# Mutating an antibody Fv against 2-oxoglutarate carboxylase

The target is the large subunit of 2-oxoglutarate carboxylase from Atribacterota, possibly a single domain of it.

Target sequence: MRKFKVRVNGEEFEVEVSEVNESREDGKIQVEKIKRIPREITPTNAPMQVTTVLRAPMPGRVLSVQVKKGERVSGGHVAIILEAMKMENEIQIENEGIVTQVFVEENDTVDTGDPLLECEENPRDIS

Starting Fv, with the heavy chain (HC) and light chain (LC) each numbered sequentially: VH: EVQLLESGGGLVQPGGSLRLSCAVSGISMLLYNFNWVRQAPGKGLEWIGIILPDGTTRYATWAKGRFTISRDNSKNTVYLQMNSLRAEDTAVYYCARQRESASGSSGKLLWGQGTLVTVSS VL: DIQMTQSPSSVSASVGDRVTITCQSSPSLDSNYLSWYQQKPGKAPKLLIYEASTLYSGVPSRFSGSGSGTDFTLTISSLQPEDFATYYCGGFDDDTSQFTFGGGTKVEIK

Predicted complex (target, then binder):
């Protein structure tokens, strides 16, 4: 079984492919599963704001979400409590900003790298 | 708090059409599948179909051709378009959210409150 | 397609009784995709158990789930007045993205 990344209409997909051996149809490929790879969230080029995505640092279960869309937060703010290995892990927002999207809710299971929330950060405006 | 609110139910004549809405609040739809499930009065739960984050849909065999699921992520809304309605389509219609990730879909459903559709002349 | 056969269709029980509800899948179902729901009259279904045996947050510990493969069980160890409801198993086929429900089990006051 081999996995491929394919781009269709600007979106990426992960496709698992295997040969159909039981039918003796050599070279025939059956697509067993197509999973949409979540589109990487990137900032637009128009605003002068920095947009970042807070991601899960480890697999686990979301115990609580302590922010809402539109909330202003400071650096070090605990945004998510994640249960991993039977321990509570506080997942902090690094920089001051505004929460623009929330991607998880209580009881969601996440893998390493899964998006948790999106923030528009305040770049230092010292010019 | 995450909420799913179905609307658009009501009385409709046989052969008619109806579009149900499921308004999603408190969370981004980006990483969620949405299922439509119905329940006729006094009967069990009947799965209708699912829509994935990329817009891919799957349907129960009996629903294909008459029911269409769509989503508008910018409006945080999922839709069920029902055509050629019959008396046996009378039911409470639920939307249910289901986590989707790169490693697979969750096997659990979290439900809205439902909207009643009555098909009667 | 996965078929879910749930039994019994109803049970009469008293407060304090142990209640056991079974669900059989055909074909075999990955336990990660087996779930149990409680529904009271006039209300939406509510998730009780997912991944066959994992309690959803806030669900009392008198509820438990077990099983794998083709046979799954929901147990209420000591029935309480608020547990009189209809219970459904649900199975998700991750390969086809299809969901199937059992026929339901109505738990009634004896």
């Amino acid at each position: 079984m081999r996995k491929f990344k394919v781009r269709v209409n600007g979106e990426e997909f992960e496709v698992e492919v295997s040969e159909v051996n039981e039918s003796r149809e050599d070279g025939k490929i059956q697509v067993e599963k197509i999973k949409r790879i979540p589109r990487e969230i990137t900032p637009t080029n128009a605003p002068m704001q920095v947009t970042t995505v807070l991601r899960a640092p480890m697999p686990g279960r979301v115990l609580s979400v302590q922010v809402k869309k539109g909330e202003r937060v400071s650096g070090g703010h605990v945004a998510i409590i994640l249960e991993a290995m039977k321990m509570e892990n506080e997942i902090q927002i690094e920089n001051e900003g505004i929460v623009t999207q929330v991607f998880v809710e209580e009881n969601d299971t996440v893998d390493t790298g899964d998006p948790l929330l999106e923030c528009e950060e305040n770049p230092r405006d010292i010019s | 708090e995450v909420q799913l609110l179905e609307s658009g139910g009501g009385l409709v004549q046989p052969g008619g059409s109806l579009r149900l809405s499921c308004a999603v609040s408190g969370i981004s739809m980006l990483l969620y599948n949405f299922n439509w499930v119905r329940q006729a009065p006094g009967k069990g739960l009947e799965w209708i179909g699912i829509i994935l984050p990329d817009g891919t849909t799957r349907y129960a065999t009996w629903a294909k051709g008459r029911f269409t699921i769509s989503r508008d992520n910018s409006k945080n809304t999922v839709y069920l378009q029902m055509n050629s309605l019959r008396a046996e389509d009378t039911a409470v219609y639920y939307c249910a959210r289901q986590r989707e990730s790169a490693s697979g879909s969750s096997g659990k459903l979290l439900w809205g409150q439902g909207t009643l559709v009555t098909v009667s002349s | 397609d996965i078929q879910m056969t749930q039994s019994p269709s109803s049970v009469s029980a008293s407060v304090g009784d142990r209640v056991t509800i079974t669900c059989q899948s055909s074909p075999s179902l990955d336990s990660n995709y087996l779930s149990w729901y409680q529904q009271k009259p006039g209300k939406a279904p509510k998730l009780l158990i997912y991944e066959a045996s994992t309690l959803y947050s806030g669900v009392p510990s008198r509820f438990s789930g077990s099983g794998s493969g083709t046979d799954f069980t929901l147990t209420i160890s000591s029935l309480q007045p608020e547990d009189f409801a209809t219970y459904y198993c649900g199975g998700f086929d991750d390969d086809t993205s299809q969901f199937t429900f059992g026929g339901g089990t109505k738990v009634e006051i004896k």

All structures and changes in binding described here come from computation, not experiment.

## Trial 1: HC L30→R

The mutation HC L30→R, in CDR-H1, ranks worse than the starting design. It trades a hydrophobic side chain for a long, positively charged one. Neither Fv settles into a reliable position on the target, so contacts cannot explain the difference. The starting design remains the current lead.

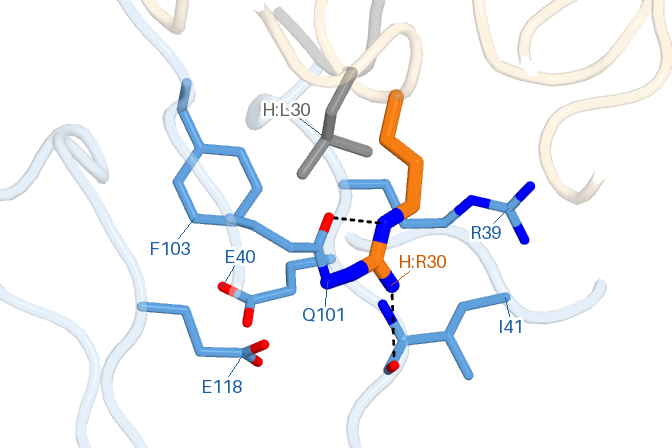
HC L30→R is shown with target R39, E40, I41, Q101, F103 and E118, with the old side chain gray, the new one orange and the target's residues blue. Throughout, dashed lines are the polar contacts of just the one model drawn; a bond that most other predictions lack is treated as absent in the text.

## Trial 2: HC G104→R

In CDR-H3, HC G104→R is predicted to be harmless, ranking about level with the current lead. Arginine adds bulk and charge where glycine allows a flexible backbone, but the binding mode stays uncertain. Glycine is kept.

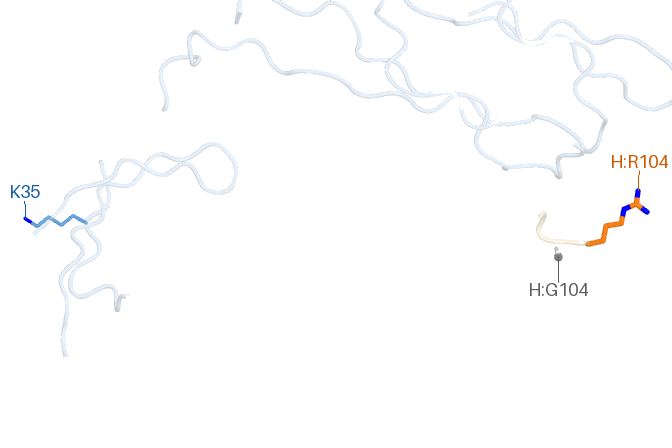
HC G104→R is shown with target K35.

## Trial 3: HC R99→Q

HC R99→Q, also in CDR-H3, is predicted to diminish binding. Glutamine can still form hydrogen bonds, but it lacks arginine's positive charge. That charge may matter against a target rich in acidic residues, although neither model is reliable enough to identify a partner. Arginine stays.

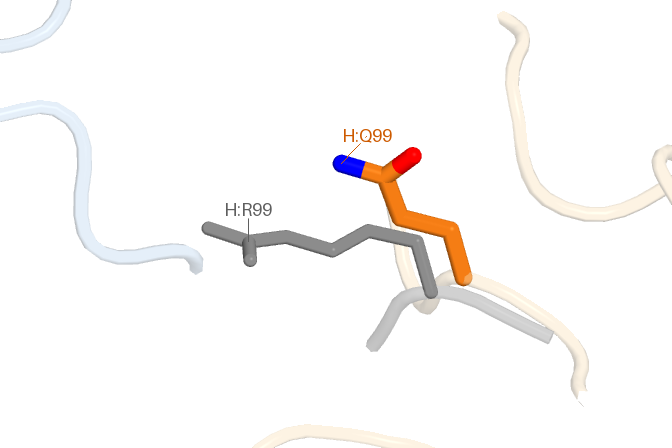
HC R99→Q is shown with the old binder laid onto the new pose and no target residue close enough to draw.

## Trial 4: HC I27→N, HC R97→K and LC S57→I

Together, HC I27→N, HC R97→K and LC S57→I rank worse than the current lead. The first makes a CDR-H1 position polar, the second keeps a CDR-H3 charge on a different side chain, and the third removes a hydroxyl from CDR-L2. The pose remains unresolved and no single mutation can be blamed. All three are dropped.

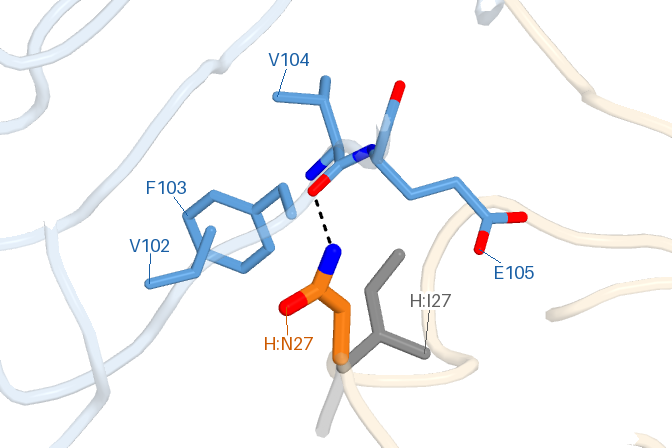
HC I27→N is shown with target V102, F103, V104 and E105.

## Trial 5: LC S57→R

LC S57→R is predicted to be harmful. Like the isoleucine tried here before, arginine is larger than serine and has no hydroxyl, so this CDR-L2 position may prefer a small polar residue. With no trustworthy pose, that is only a guess. The starting design is still the current lead.

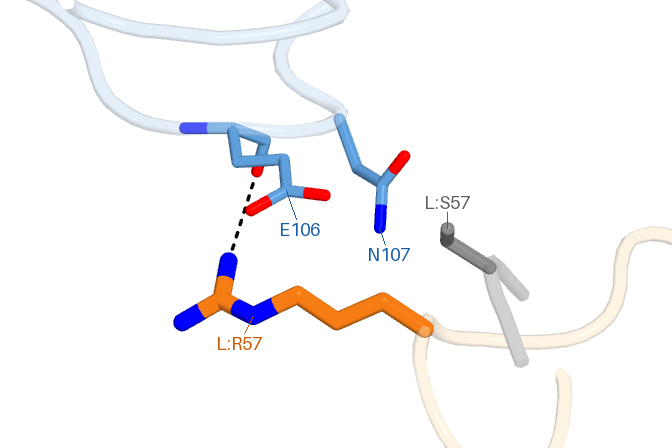
LC S57→R is shown with target E106 and N107.

## Trial 6: HC Y32→R

HC Y32→R, in CDR-H1, is predicted to boost binding greatly. With tyrosine here, the Fv has no well-defined place on the target; with arginine, it does. HC R32 forms salt bridges with target E105, in a loop, and D108, in a strand, and it hydrogen-bonds to the backbone of target F103.

Arginine's guanidinium group spreads a positive charge over several hydrogen-bond donors, so it can engage carboxylates and a backbone carbonyl at once. Neutral tyrosine cannot do the same, which probably explains why the mutation anchors the Fv. Arginine does not help at the other positions tried so far, so placement seems to matter more than added charge alone. This variant becomes the current lead.

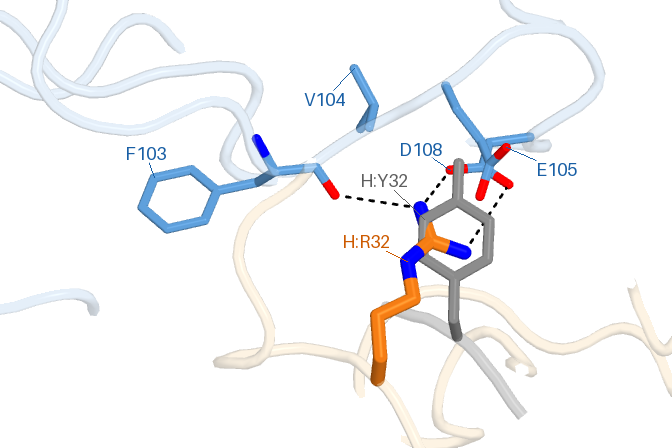
HC Y32→R is shown with target F103, V104, E105 and D108.

## Trial 7: HC L31→Y

Next door in CDR-H1, HC L31→Y ranks better than the current lead. Leucine lies against target F103 and P115, and tyrosine keeps both partners while the pose shifts. An aromatic ring offers a broad, flat face that suits phenylalanine and proline rings, so a closer fit is a plausible source of the gain, though the partners alone do not establish it. HC Y31 joins HC R32 in the current lead.

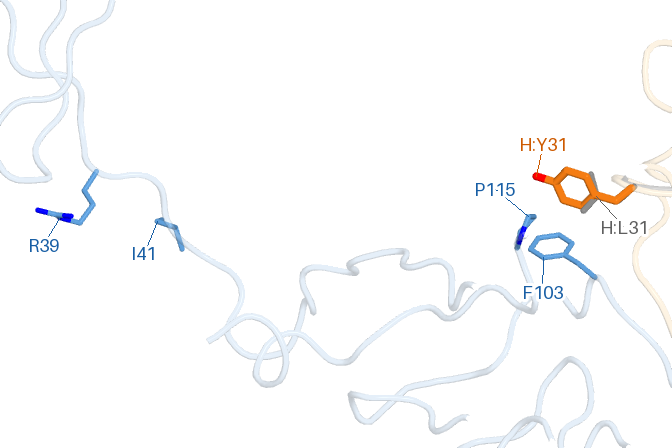
HC L31→Y is shown with target R39, I41, F103 and P115.

## Trial 8: HC R58→E, HC A102→P and LC Y56→L

The combination of HC R58→E, HC A102→P and LC Y56→L is predicted to be helpful. In CDR-H3, HC P102 rests against target P115, whereas alanine has no consistent partner. In CDR-L2, leucine takes over tyrosine's contact with target N107. HC position 58, in CDR-H2, makes no lasting contact with either charge. The pose shifts, and HC S103 loses its hydrogen bond to target D111.

Proline may add nonpolar contact and stiffen the loop, but the mutations arrive together and none can take the credit alone. All three pass into the current lead.

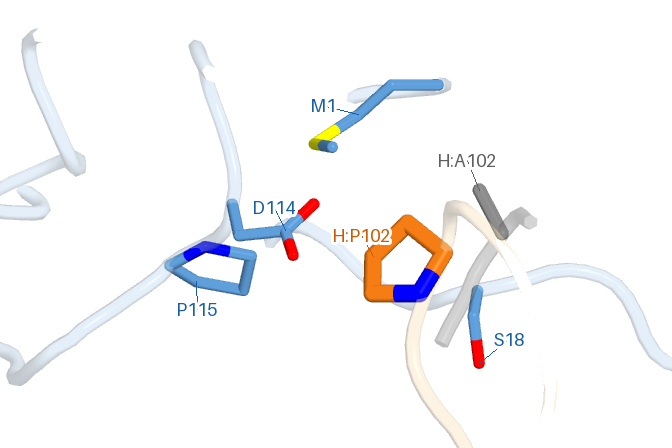
HC A102→P is shown with target M1, S18, D114 and P115, with the old binder laid onto the new pose.

## Trial 9: LC L56→Q

LC L56→Q is predicted to diminish binding. Glutamine still touches target N107, but the pose moves and other contacts change. HC K108 gains a hydrogen bond to the backbone of target N107, while losing its packing against that residue and its salt bridge with target D108. LC Y50 also stops packing against target N107.

Leucine and the earlier tyrosine both offer a sizable nonpolar surface, which may hold this part of the interface in place better than a flexible amide does. A mutation can thus keep its own partner and still disturb other pairings. Leucine is retained.

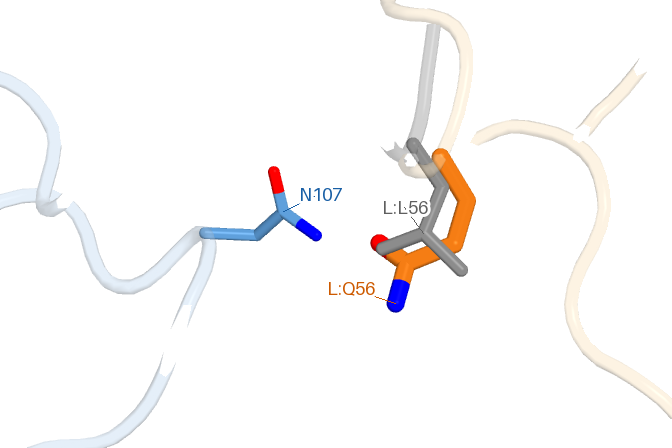
LC L56→Q is shown with target N107.

## Trial 10: HC I27→V, HC S28→R and HC Y31→F

Made together in CDR-H1, HC I27→V, HC S28→R and HC Y31→F rank far worse. In the current lead, HC I27 lies along target F103, V104 and E105, and HC Y31 meets target F103 and P115. HC S28 sits against target Q101 and F103, hydrogen-bonds to Q101, and pairs its backbone with that of target V102. The variant no longer has a dependable pose.

Valine removes a carbon and phenylalanine a hydroxyl, while arginine puts a long side chain where the two backbones meet. Crowding at HC position 28 is a reasonable suspicion, but this trial does not isolate it. The current lead is unchanged.

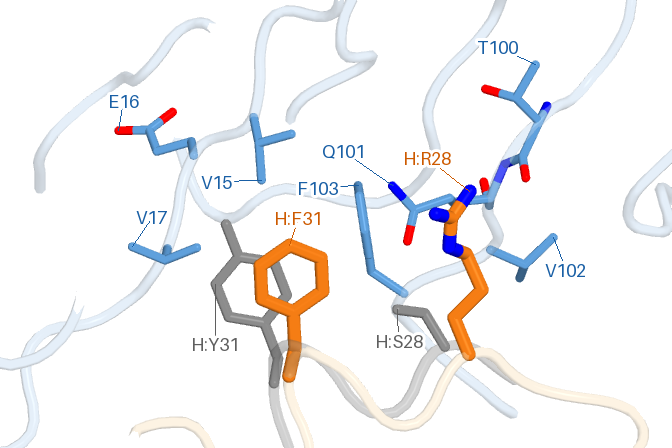
HC Y31→F and HC S28→R are shown with target V15, E16, V17, T100, Q101, V102 and F103, with the variant laid onto the earlier design's pose.

## Trial 11: HC T56→H

HC T56→H leaves predicted binding about the same. Neither threonine nor the larger histidine makes steady contact from this CDR-H2 position, which probably explains the tolerance. The mutation is not carried forward.

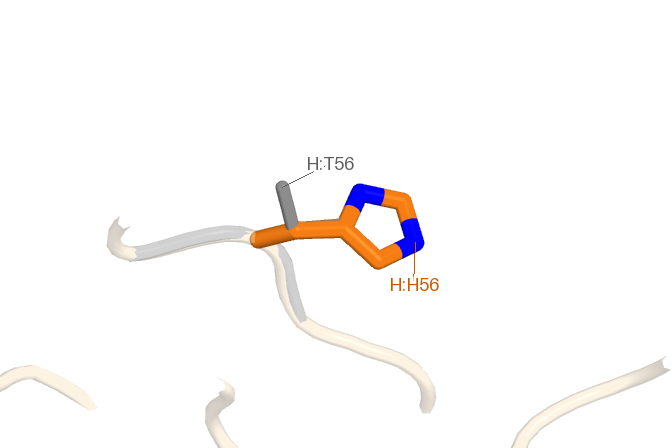
HC T56→H is shown with the old binder laid onto the new pose and no target residue near enough to draw.

## Trial 12: LC D30→S

In CDR-L1, LC D30→S is predicted to be harmless. The pose shifts, but neither residue consistently reaches the target. Removing a negative charge might seem useful against an acidic surface, yet this one appears too peripheral to matter. Aspartate stays.

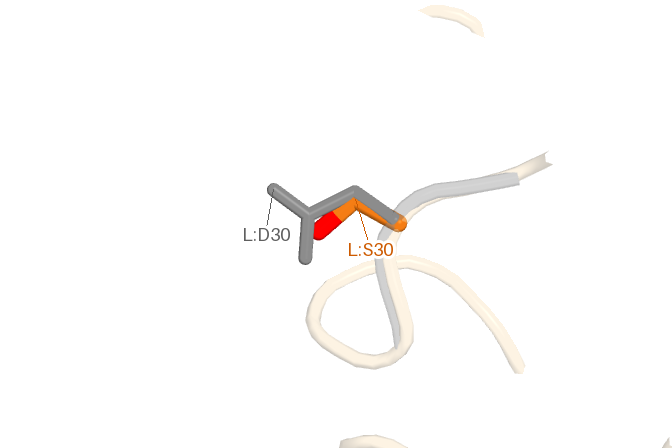
LC D30→S is shown with the old binder laid onto the new pose and no target residue within drawing range.

## Trial 13: HC L52→V

HC L52→V ranks about even with the current lead. Valine keeps this CDR-H2 position hydrophobic while shortening it. The pose moves, but there is no stable target contact before or after, and leucine is kept.

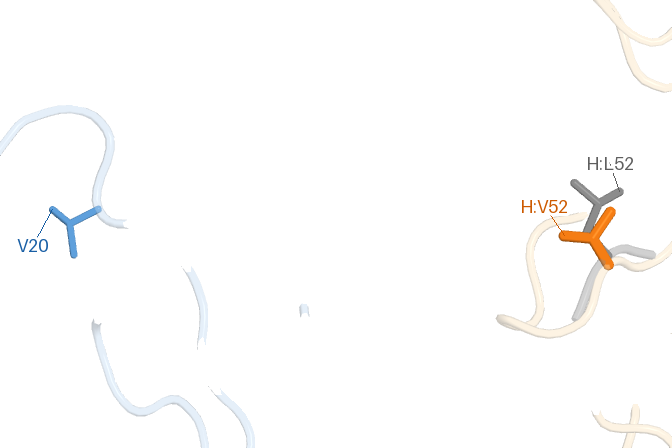
HC L52→V is shown with target V20.

## Trial 14: HC S101→D

HC S101→D, in CDR-H3, is predicted to be harmful. Serine hydrogen-bonds to target D114, whereas aspartate places a negative charge beside that carboxylate. Replacing a hydrogen bond with repulsion is the likely cause. The pose also shifts, and LC E51 loses its hydrogen bond to target T109. The current lead keeps serine.

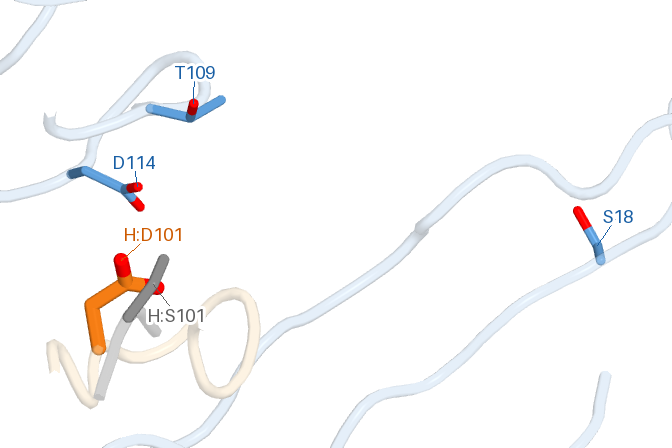
HC S101→D is shown with target S18, T109 and D114.

## Trial 15: HC I27→E, LC L56→G and LC D95→E

As a set, HC I27→E, LC L56→G and LC D95→E are predicted to diminish binding sharply. The modelled pose becomes unreliable. Glutamate replaces the isoleucine that covers target F103, V104 and E105, potentially bringing like charges together. Glycine removes the side chain that meets target N107. LC D95, in CDR-L3, has no regular target contact to lose.

The first two mutations are therefore the likelier causes, though their effects cannot be separated. None is kept.

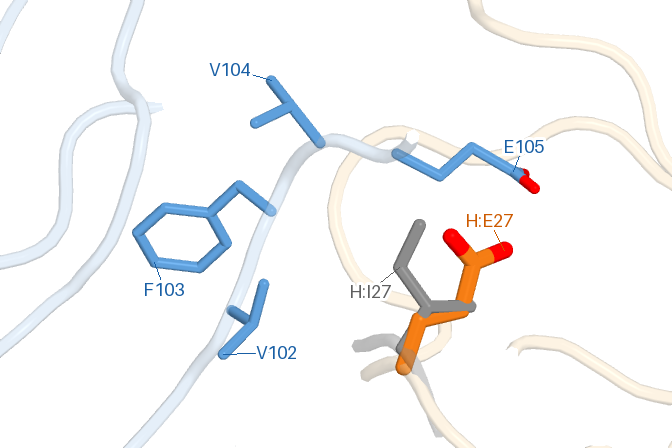
HC I27→E is shown with target V102, F103, V104 and E105, with the variant laid onto the earlier design's pose.

## The final design

The best design is the one from trial 8, carrying HC L31→Y, HC Y32→R, HC R58→E, HC A102→P and LC Y56→L. It ranks far better than the start, and its interface is predicted with confidence.

Final Fv sequence: VH: EVQLLESGGGLVQPGGSLRLSCAVSGISMLYRNFNWVRQAPGKGLEWIGIILPDGTTEYATWAKGRFTISRDNSKNTVYLQMNSLRAEDTAVYYCARQRESPSGSSGKLLWGQGTLVTVSS VL: DIQMTQSPSSVSASVGDRVTITCQSSPSLDSNYLSWYQQKPGKAPKLLIYEASTLLSGVPSRFSGSGSGTDFTLTISSLQPEDFATYYCGGFDDDTSQFTFGGGTKVEIK

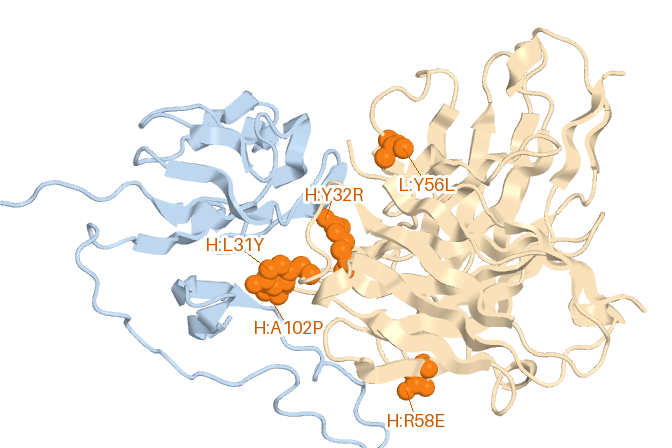
The whole final complex is shown with the target pale blue, the binder pale orange and the side chains that differ from the start as orange spheres.

## What the target wants from a binder

The predictions favor positive side chains placed directly against target E105, D108 and D114. HC R32, the clearest single gain, bridges E105 and D108. In the final model, HC R97 also pairs with E105, HC K108 with D108, and HC R99 with D108 and D114.

Beside these charges, the models favor nonpolar and ring-shaped side chains over target F103 and P115. HC I27, L30 and Y31 cover F103, while HC Y31 and P102 meet P115. A sizable nonpolar residue such as LC L56 appears to suit the contact with target N107.

Small hydrogen-bonding residues complete the modelled fit: HC S28 at target Q101 and V102, HC S101 at D114, and LC S57 at E106 and N107. LC Y50 adds a hydrogen bond to the backbone of N107, and LC E51 one to T109.

The predictions argue against an acid next to target D114, loss of the charge at HC position 99, arginine at HC position 30 or LC position 57, and glutamine at LC position 56. Changing HC I27 or S28 also looks risky, although that evidence comes only from combined mutations. HC positions 52 and 56 and LC position 30 tolerate the substitutions tried but offer no predicted gain.